# Side-chain chemistry at a minibinder interface with TehB

A surface that mixes aliphatic side chains with charged ones poses two problems at once: a binder must shield the nonpolar groups from water, yet offer a partner to any polar group it covers along the way. The site considered here, formed by helices and a loop on the core of the gammaproteobacterial tellurite resistance methyltransferase TehB, is such a surface.

The target sequence is: MTTPTQDKWDARYRDADVAQASACRVLTEFAHLLPEKGRALDLASGLGGNARLLAQYGLDTEAWDISPVAADKLNVLAQAQSLPLQARVRDVEQSPPEPESYNVIVVSRFLDRARVPALIDALRPGGLLFYETFTREAVDATGPSDPAFRLAPNELLQLFAPLRLVAYREEGVIGDTSRGWRNEAYLVGVKTG

The starting minibinder, of 63 residues, is: MKKKQYGKDIYLYTVMLNGRGIAFVQFKDKKGKTKSYLFYVDEKDLDNEEVAEELVKEVLKEN

In silico complex, binder last:
């Protein structure tokens, strides 16, 4: 019973280097679509690259992740940089977003098909959905090995059919696989009405 | 949240957040890139200068 503070520090040194997260491709390529103000959600935010970009664009941003450490890192960073960003520990399976609450929702490298109707419901009229994740058609071992966590061909189009399509990209293994953007697909949709 | 400077572009932030004591070190590396490290600390250590100096020293040693 002599060194609990030292034991805590030793265990916590592994939590280093939170500032390096970057936003996903679909968000950076289509950032010009973002509204000048409104509420944004970064679902399963991880280290918070998407959330930081959304907040830097002036949106009131929430970042949801199941990891308390990830949430703490992002919240401290947000306060240090005076960003309009709050990270919350949330299991979206248990606590989906409230209906008609967000102008922008971003999801990257997360796939829970059962949550898609709730994500669509959570958008305000005119709201934008940015979604980017791994596909079963891939050129290397990047991403989850279990096919259940990877998109089938055209699956983002099927999942988000109620939205008006703005952009979609999925190259699969078509053509010269040493070029282009592989292993992933993305979609941008807007909620009309 | 309290902020204290420990060198050029080296800052320590301390805060109680969601019931946890946090010390957050932010600095620029040799390439000018902002980096940060998060430590959980006991509430009593949030105002402890010796703890703060040890955390900053450890971060700089790793970088």
């Amino acid at each position: 019973m002599t060194t609990p503070t030292q034991d805590k520090w030793d265990a916590r040194y592994r939590d280093a280097d939170v500032a390096q997260a970057s936003a996903c491709r679909v968000l950076t390529e289509f950032a010009h679509l973002l509204p000048e103000k409104g509420r944004a959600l970064d679902l399963a935010s991880g280290l918070g690259g998407n959330a930081r970009l959304l907040a830097q664009y002036g949106l009131d941003t929430e970042a949801w992740d199941i990891s308390p450490v990830a949430a703490d890192k992002l919240n401290v960073l947000a306060q240090a940089q005076s960003l309009p960003l709050q990270a919350r520990v949330r299991d979206v399976e248990q606590s989906p977003p409230e209906p008609e609450s967000y102008n922008v929702i971003v999801v990257s490298r997360f796939l829970d098909r059962a949550r898609v109707p709730a994500l669509i419901d959570a958008l305000r009229p005119g709201g934008l959905l940015f979604y980017e994740t791994f596909t079963r058609e891939a050129v290397d071992a990047t991403g989850p090995s279990d096919p259940a966590f990877r998109l089938a061909p055209n699956e983002l189009l099927q999942l988000f059919a109620p939205l008006r399509l703005v952009a979609y990209r999925e190259e699969g293994v078509i053509g010269d696989t040493s070029r282009g953007w592989r292993n992933e697909a993305y979609l941008v949709g807007v909620k009309t009405g | 949240m309290k902020k204290k400077q420990y060198g050029k572009d080296i800052y320590l932030y301390t805060v109680m957040l969601n019931g946890r004591g946090i010390a957050f070190v932010q600095f620029k590396d040799k390439k000018g890139k902002t980096k940060s490290y998060l430590f959980y600390v006991d509430e009593k250590d949030l105002d402890n200068e010796e703890v703060a100096e040890e955390l900053v020293k450890e971060v700089l040693k790793e970088n």

All structures and binding outcomes described here are computational predictions, and none has been measured.

In the starting model, binder M1, Y13, I22 and F24 cover a helical stretch of the target that includes V76 and A80, while binder R20 and Y40 engage target D72. The binder's fourth strand makes a backbone hydrogen bond from T34 to target Q20, and its helix rests against target W9 and Y13. Each design is compared with the baseline, the best design up to that point. Because swaps come in pairs, each outcome belongs to the pair.

## The strands facing the target helix

The first design, L17F+R20Q, is computed to be unfavorable. In the baseline, binder R20 forms a salt bridge with target D72, and binder L17 lightly brushes the same helix. The variant cannot be placed reliably, so its contacts are unknown. A neutral glutamine cannot replace the ion pair, which may explain the result, although the bulkier phenylalanine could also contribute.

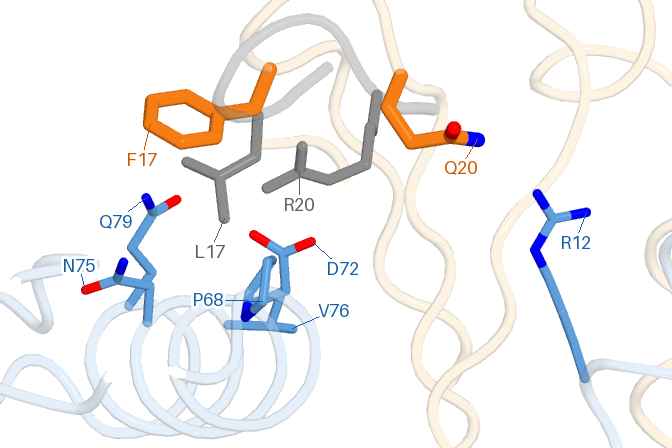
L17F+R20Q laid onto the earlier pose near target D72, N75, V76 and Q79, with old side chains in gray, new ones in orange and target residues in blue. Dashes in these pictures mark polar contacts in a single prediction; the text counts only contacts that most of the models share.

R20K+Q26L is computed to be favorable and becomes the baseline. Lysine retains the positive charge and the salt bridge to target D72. Leucine, like the glutamine before it, only grazes target L77, but it also reaches target A19, and binder S36 gains a backbone hydrogen bond to target D17. A nonpolar side chain plausibly suits these aliphatic neighbors better than an amide does.

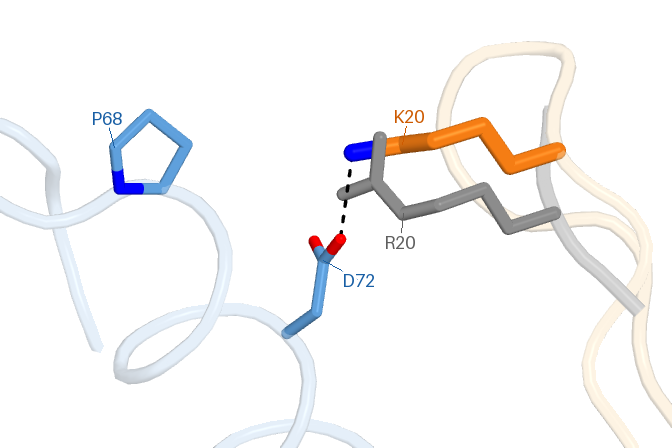
R20K beside target P68 and D72.

Next comes I10V+V25I, which is computed to be favorable, so both swaps are carried forward. Neither position, on the binder's second and third strands, has a persistent target contact before or after. Binder S36 gains a backbone hydrogen bond to target K73, perhaps through a small adjustment of the sheet, but direct contacts of the swapped residues do not explain the gain.

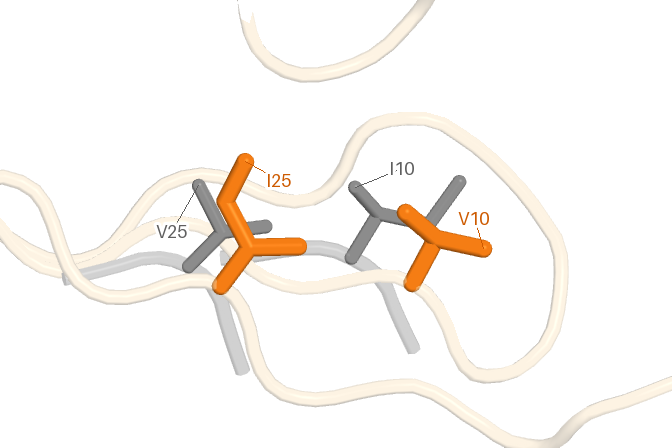
I10V+V25I, with no target residue near enough to be drawn.

For L26F+K33E, the computed effect is strongly unfavorable. Phenylalanine presses more firmly against target A19 than leucine does, whereas glutamate keeps only a trace of the contact between binder K33 and target Q20. The binder shifts, and its E58 comes against target W9. The larger ring may displace the sheet, or the charge reversal may loosen the fourth strand.

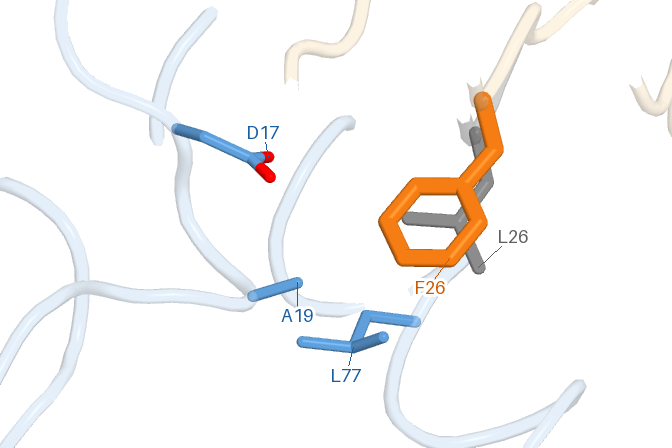
L26F among target D17, A19 and L77.

## The nonpolar contacts and their charged rim

L17N+F39Q is computed to be unfavorable. Binder F39 lies against target W9 and R12; glutamine stays against W9 and hydrogen-bonds to its backbone, but gives up R12. Asparagine at binder position 17 keeps only a faint contact with target D72. In the shifted pose, binder L26 settles onto target L77, while binder S36 loses its bond to target K73. The new contacts apparently do not repay that loss and the removal of two nonpolar side chains.

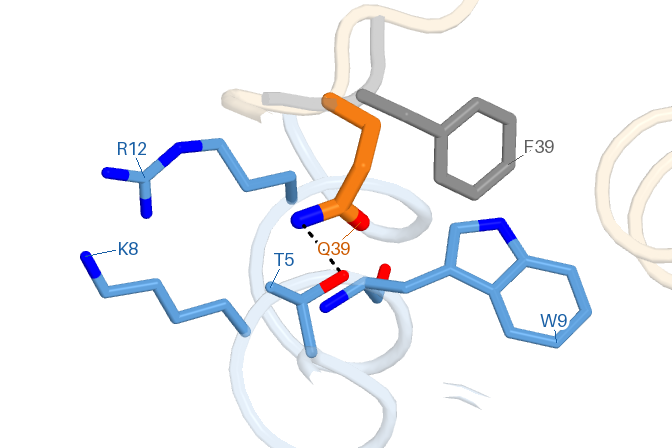
F39Q with target T5, K8, W9 and R12.

With F24M+E62R the computed effect is roughly neutral, and the baseline is kept. Methionine preserves the contacts of binder F24 with target K73 and V76, though not L77. On the binder helix, arginine exchanges the salt bridge to target R12 for a hydrogen bond and packing with target Y13. The pose moves, bringing binder Y13 onto target V76 and binder Y37 onto target Y13, but breaking the bond from binder T34 to target Q20. Gains and losses seem to cancel.

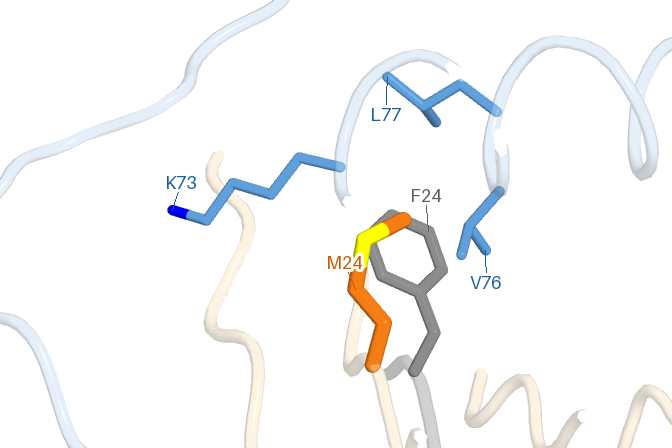
F24M facing target K73, V76 and L77.

The design L26V+F39P is computed to be highly unfavorable. In the baseline, binder L26 skims target A19 and L77, and binder F39 meets target W9 and R12; the variant has no dependable placement. Proline removes the aromatic ring and a backbone NH, so it probably disturbs the fourth strand, while valine has less reach than leucine.

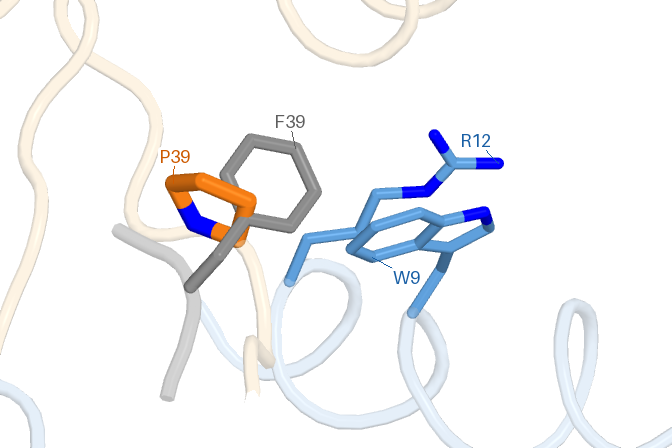
F39P laid onto the earlier pose beside target W9 and R12.

L38G+E58A is likewise computed to be very unfavorable. Binder L38 rests on target D72 and K73, whereas binder E58 is only marginally in touch with target R12. No clear bound arrangement emerges after the swaps. Glycine is the likelier cause, since it removes a packing side chain and makes the strand more flexible.

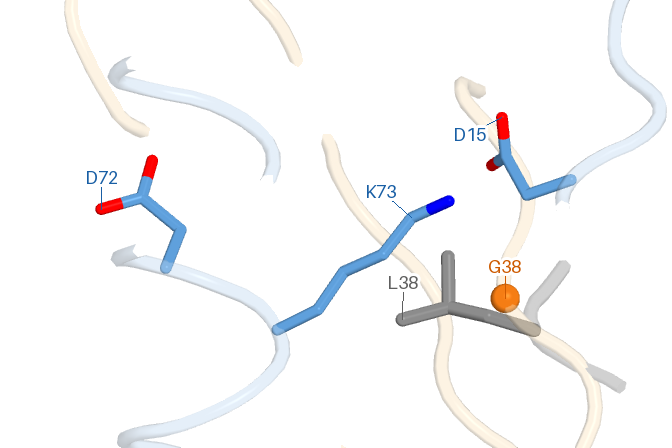
L38G near target D15, D72 and K73.

A strongly unfavorable outcome is computed for K20Q+K35R. The variant's position on the target is uncertain, leaving only the old contacts as a guide. Binder K35 sits at the fringe of target D17 and A19, and arginine conserves its charge. Suspicion therefore falls mainly on the glutamine, which again removes the cation paired with target D72.

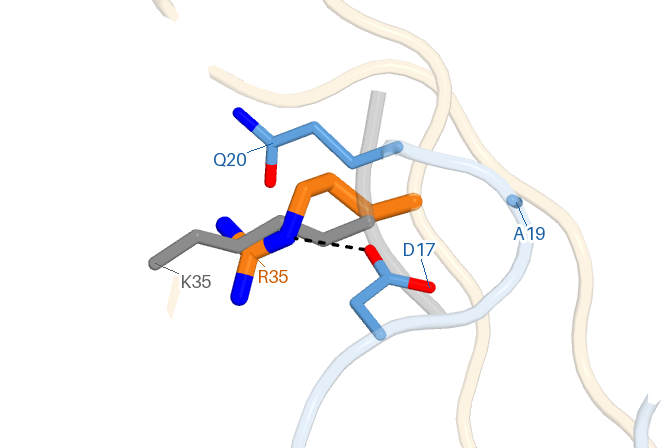
K35R with target D17, A19 and Q20.

M1Q+D45T, a pair of loop swaps, is computed to be markedly unfavorable. Binder M1 covers target V76, Q79 and A80, while binder D45 has no lasting target contact. The variant yields no trustworthy pose. Glutamine resembles methionine in length, but its amide is presumably a poor cover for valine and alanine; an indirect effect of the threonine remains possible.

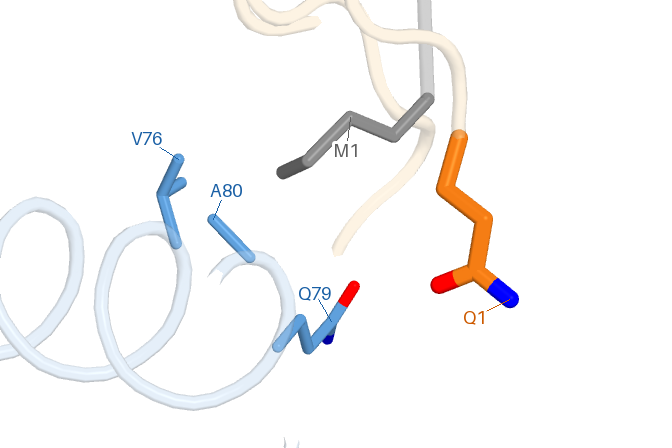
M1Q next to target V76, Q79 and A80.

For F24E+K44E, the result is computed to be very unfavorable. Binder F24 lies across target K73, V76 and L77, and binder K44 is in a loop without a stable target partner. New contacts cannot be assigned with confidence. Burying a carboxylate against valine and leucine would carry a large desolvation cost, which the nearby target lysine may be unable to offset.

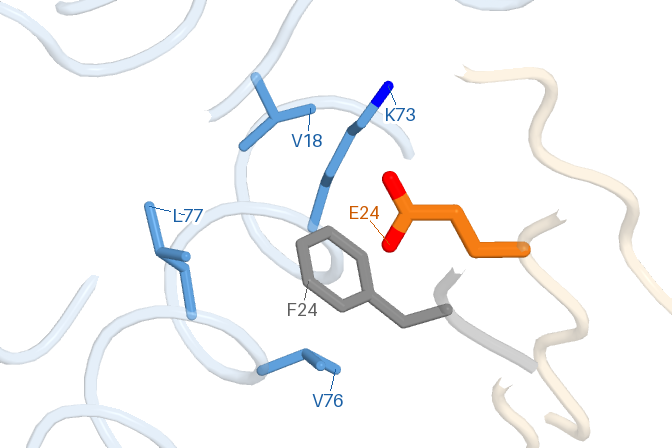
F24E with target V18, K73, V76 and L77.

## The fourth strand and its neighbors

Y37K+E62K is computed to be strongly favorable and becomes the baseline. Binder Y37 lies against target R12, whereas the lysine replacing it forms a salt bridge with target D15. At binder position 62, the salt bridge to target R12 disappears with no steady replacement. The pose shifts: binder F24 reaches target V18, binder K35 meets target Q20, and binder S36 hydrogen-bonds to the backbone of target A19. In exchange, S36 releases target K73 and binder L38 leaves target D72. One reading is that the new ion pair draws the fourth strand toward the acidic loop as the binder lets go of target R12.

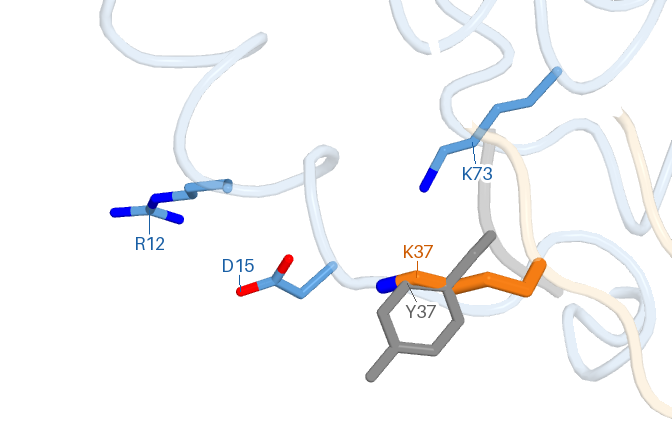
Y37K among target R12, D15 and K73.

Against this baseline, F24M+S36H is computed to be highly unfavorable. Binder S36 hydrogen-bonds to target D17 and the backbone of A19; histidine instead leans on target K73 and L77. Methionine keeps target V76 and L77 but loses V18. As the binder moves, its T34 and K35 part from target Q20, and its K37, D45 and E58 gain contacts with target D15, R12 and W9, respectively. Since F24M also appears in the neutral design, loss of the serine is the more plausible cause, although that comparison involves a different baseline and partner swap.

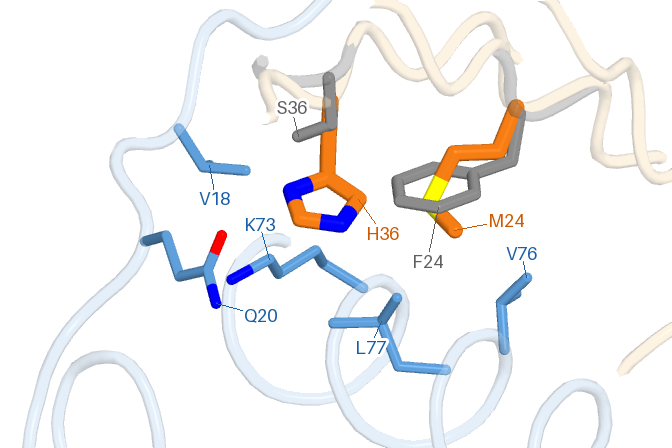
F24M+S36H, with the old binder laid onto the new pose, near target V18, Q20, K73, V76 and L77.

The computed effect of T34F+S36K is also strongly unfavorable. These two small binder residues hold the strand through hydrogen bonds to target D17, A19 and Q20, and the variant cannot be docked with confidence. Although T34 bonds through its backbone, bulky side chains at either position could prevent the close approach that such bonds require.

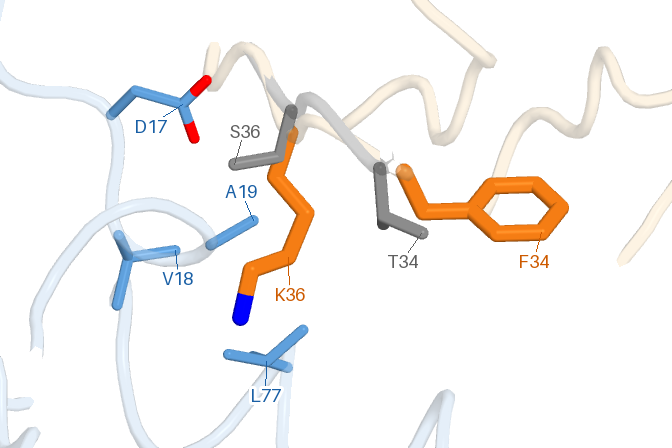
T34F+S36K laid onto the earlier pose beside target D17, V18, A19 and L77.

L38A+Y40D is computed to be very unfavorable. In the baseline, binder L38 contacts target K73, and binder Y40 both rests against target D72 and hydrogen-bonds to it. The variant's placement is unresolved. Alanine offers less packing surface, and aspartate would set a negative charge near the target carboxylate, so both swaps may be costly.

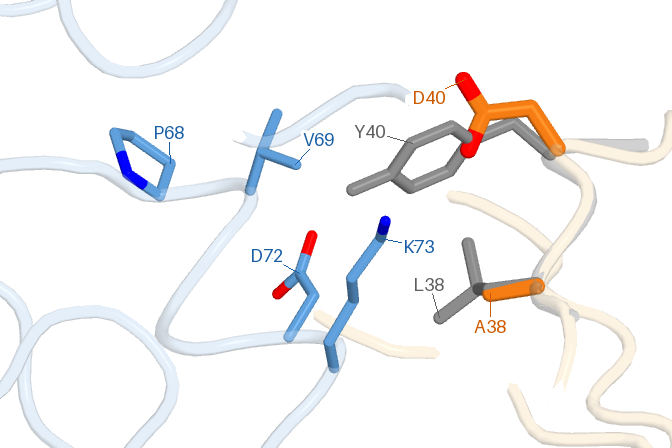
L38A+Y40D laid onto the earlier pose near target P68, V69, D72 and K73.

For K20Q+F24Y, a markedly unfavorable outcome is computed. Glutamine removes the charge that pairs with target D72, and tyrosine adds a hydroxyl to a ring that meets the nonpolar target residues V18, V76 and L77. As with both earlier designs carrying glutamine at binder position 20, no reliable pose results, so the tyrosine cannot be judged separately.

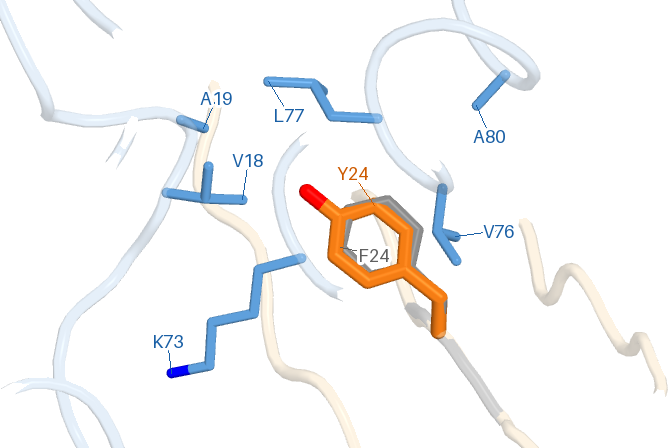
F24Y laid onto the earlier pose among target V18, K73, V76 and L77.

K33L+Y40N is computed to be highly unfavorable. Binder K33 and Y40 each combine packing with a hydrogen bond, to target Q20 and D72 respectively. The variant's model is too uncertain to show what replaces these contacts. A leucine side chain cannot donate a hydrogen bond, and asparagine is probably too short to stand in for tyrosine.

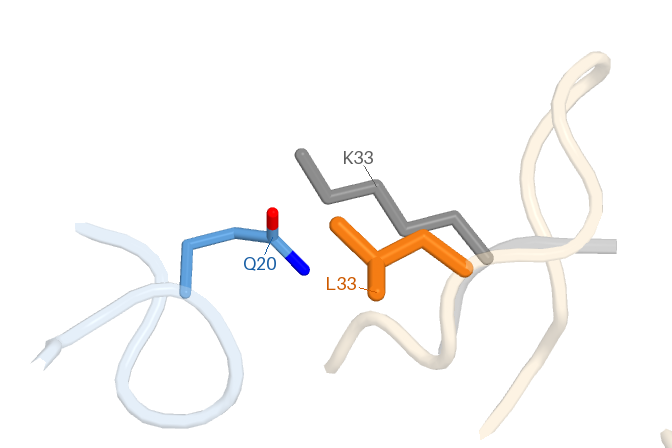
K33L laid onto the earlier pose beside target Q20.

The pair V15I+L26V is computed to be unfavorable. On the binder's second strand, isoleucine extends a glancing contact with target V76 to include Q79. On the third, valine loses leucine's light contact with target L77. The shorter reach at position 26 may matter, but such faint contacts explain the outcome only in part.

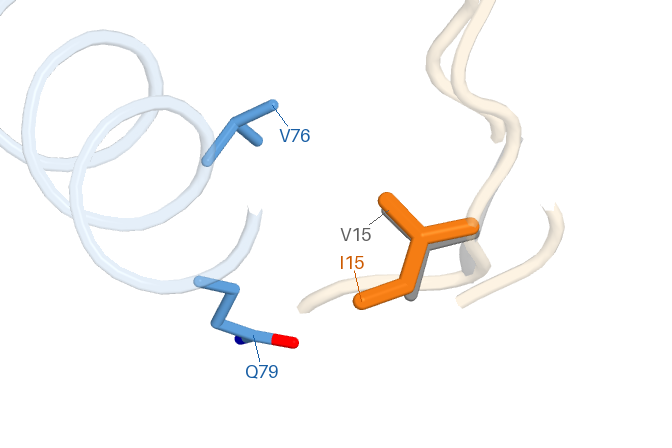
V15I near target V76 and Q79.

## The interface as a whole

The best design overall carries I10V+R20K+V25I+Q26L+Y37K+E62K. It is computed to be far more favorable than the starting binder, and its interface is predicted with confidence.

Its sequence is: MKKKQYGKDVYLYTVMLNGKGIAFILFKDKKGKTKSKLFYVDEKDLDNEEVAEELVKEVLKKN

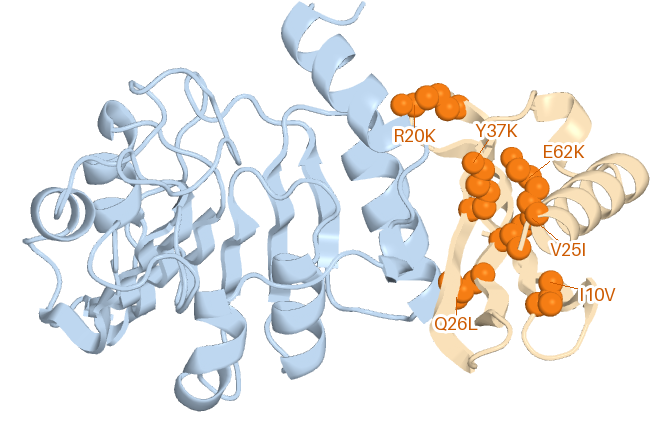
The whole final complex, with the target in pale blue, the binder in pale orange and side chains that differ from the start as orange spheres.

The predictions favor nonpolar cover over target V18, V76, L77 and A80, supplied by binder M1, Y13, I22 and F24, with leucines at binder positions 17 and 26 along the edge and L38 against target K73. At target D72, they favor a cation at binder position 20, either lysine or arginine, together with the long aromatic hydrogen-bond donor Y40. Along the target stretch from D15 to Q20, they favor a closely fitting polar strand: small hydroxyl-bearing residues at binder positions 34 and 36, and lysines at 33, 35 and 37. The lysine at 37 pairs with target D15 and is favored in combination with E62K.

The changes to avoid, as inferred from paired swaps, are a neutral amide at binder position 20, a polar residue at 1, an acid at 24, bulky side chains at 34 and 36, and shortened ones at 38 and 40. Designs with valine or phenylalanine at 26, without the lysine at 33, or with glutamine at 39 are also computed to be unfavorable, as are those that put glycine or proline into the fourth strand.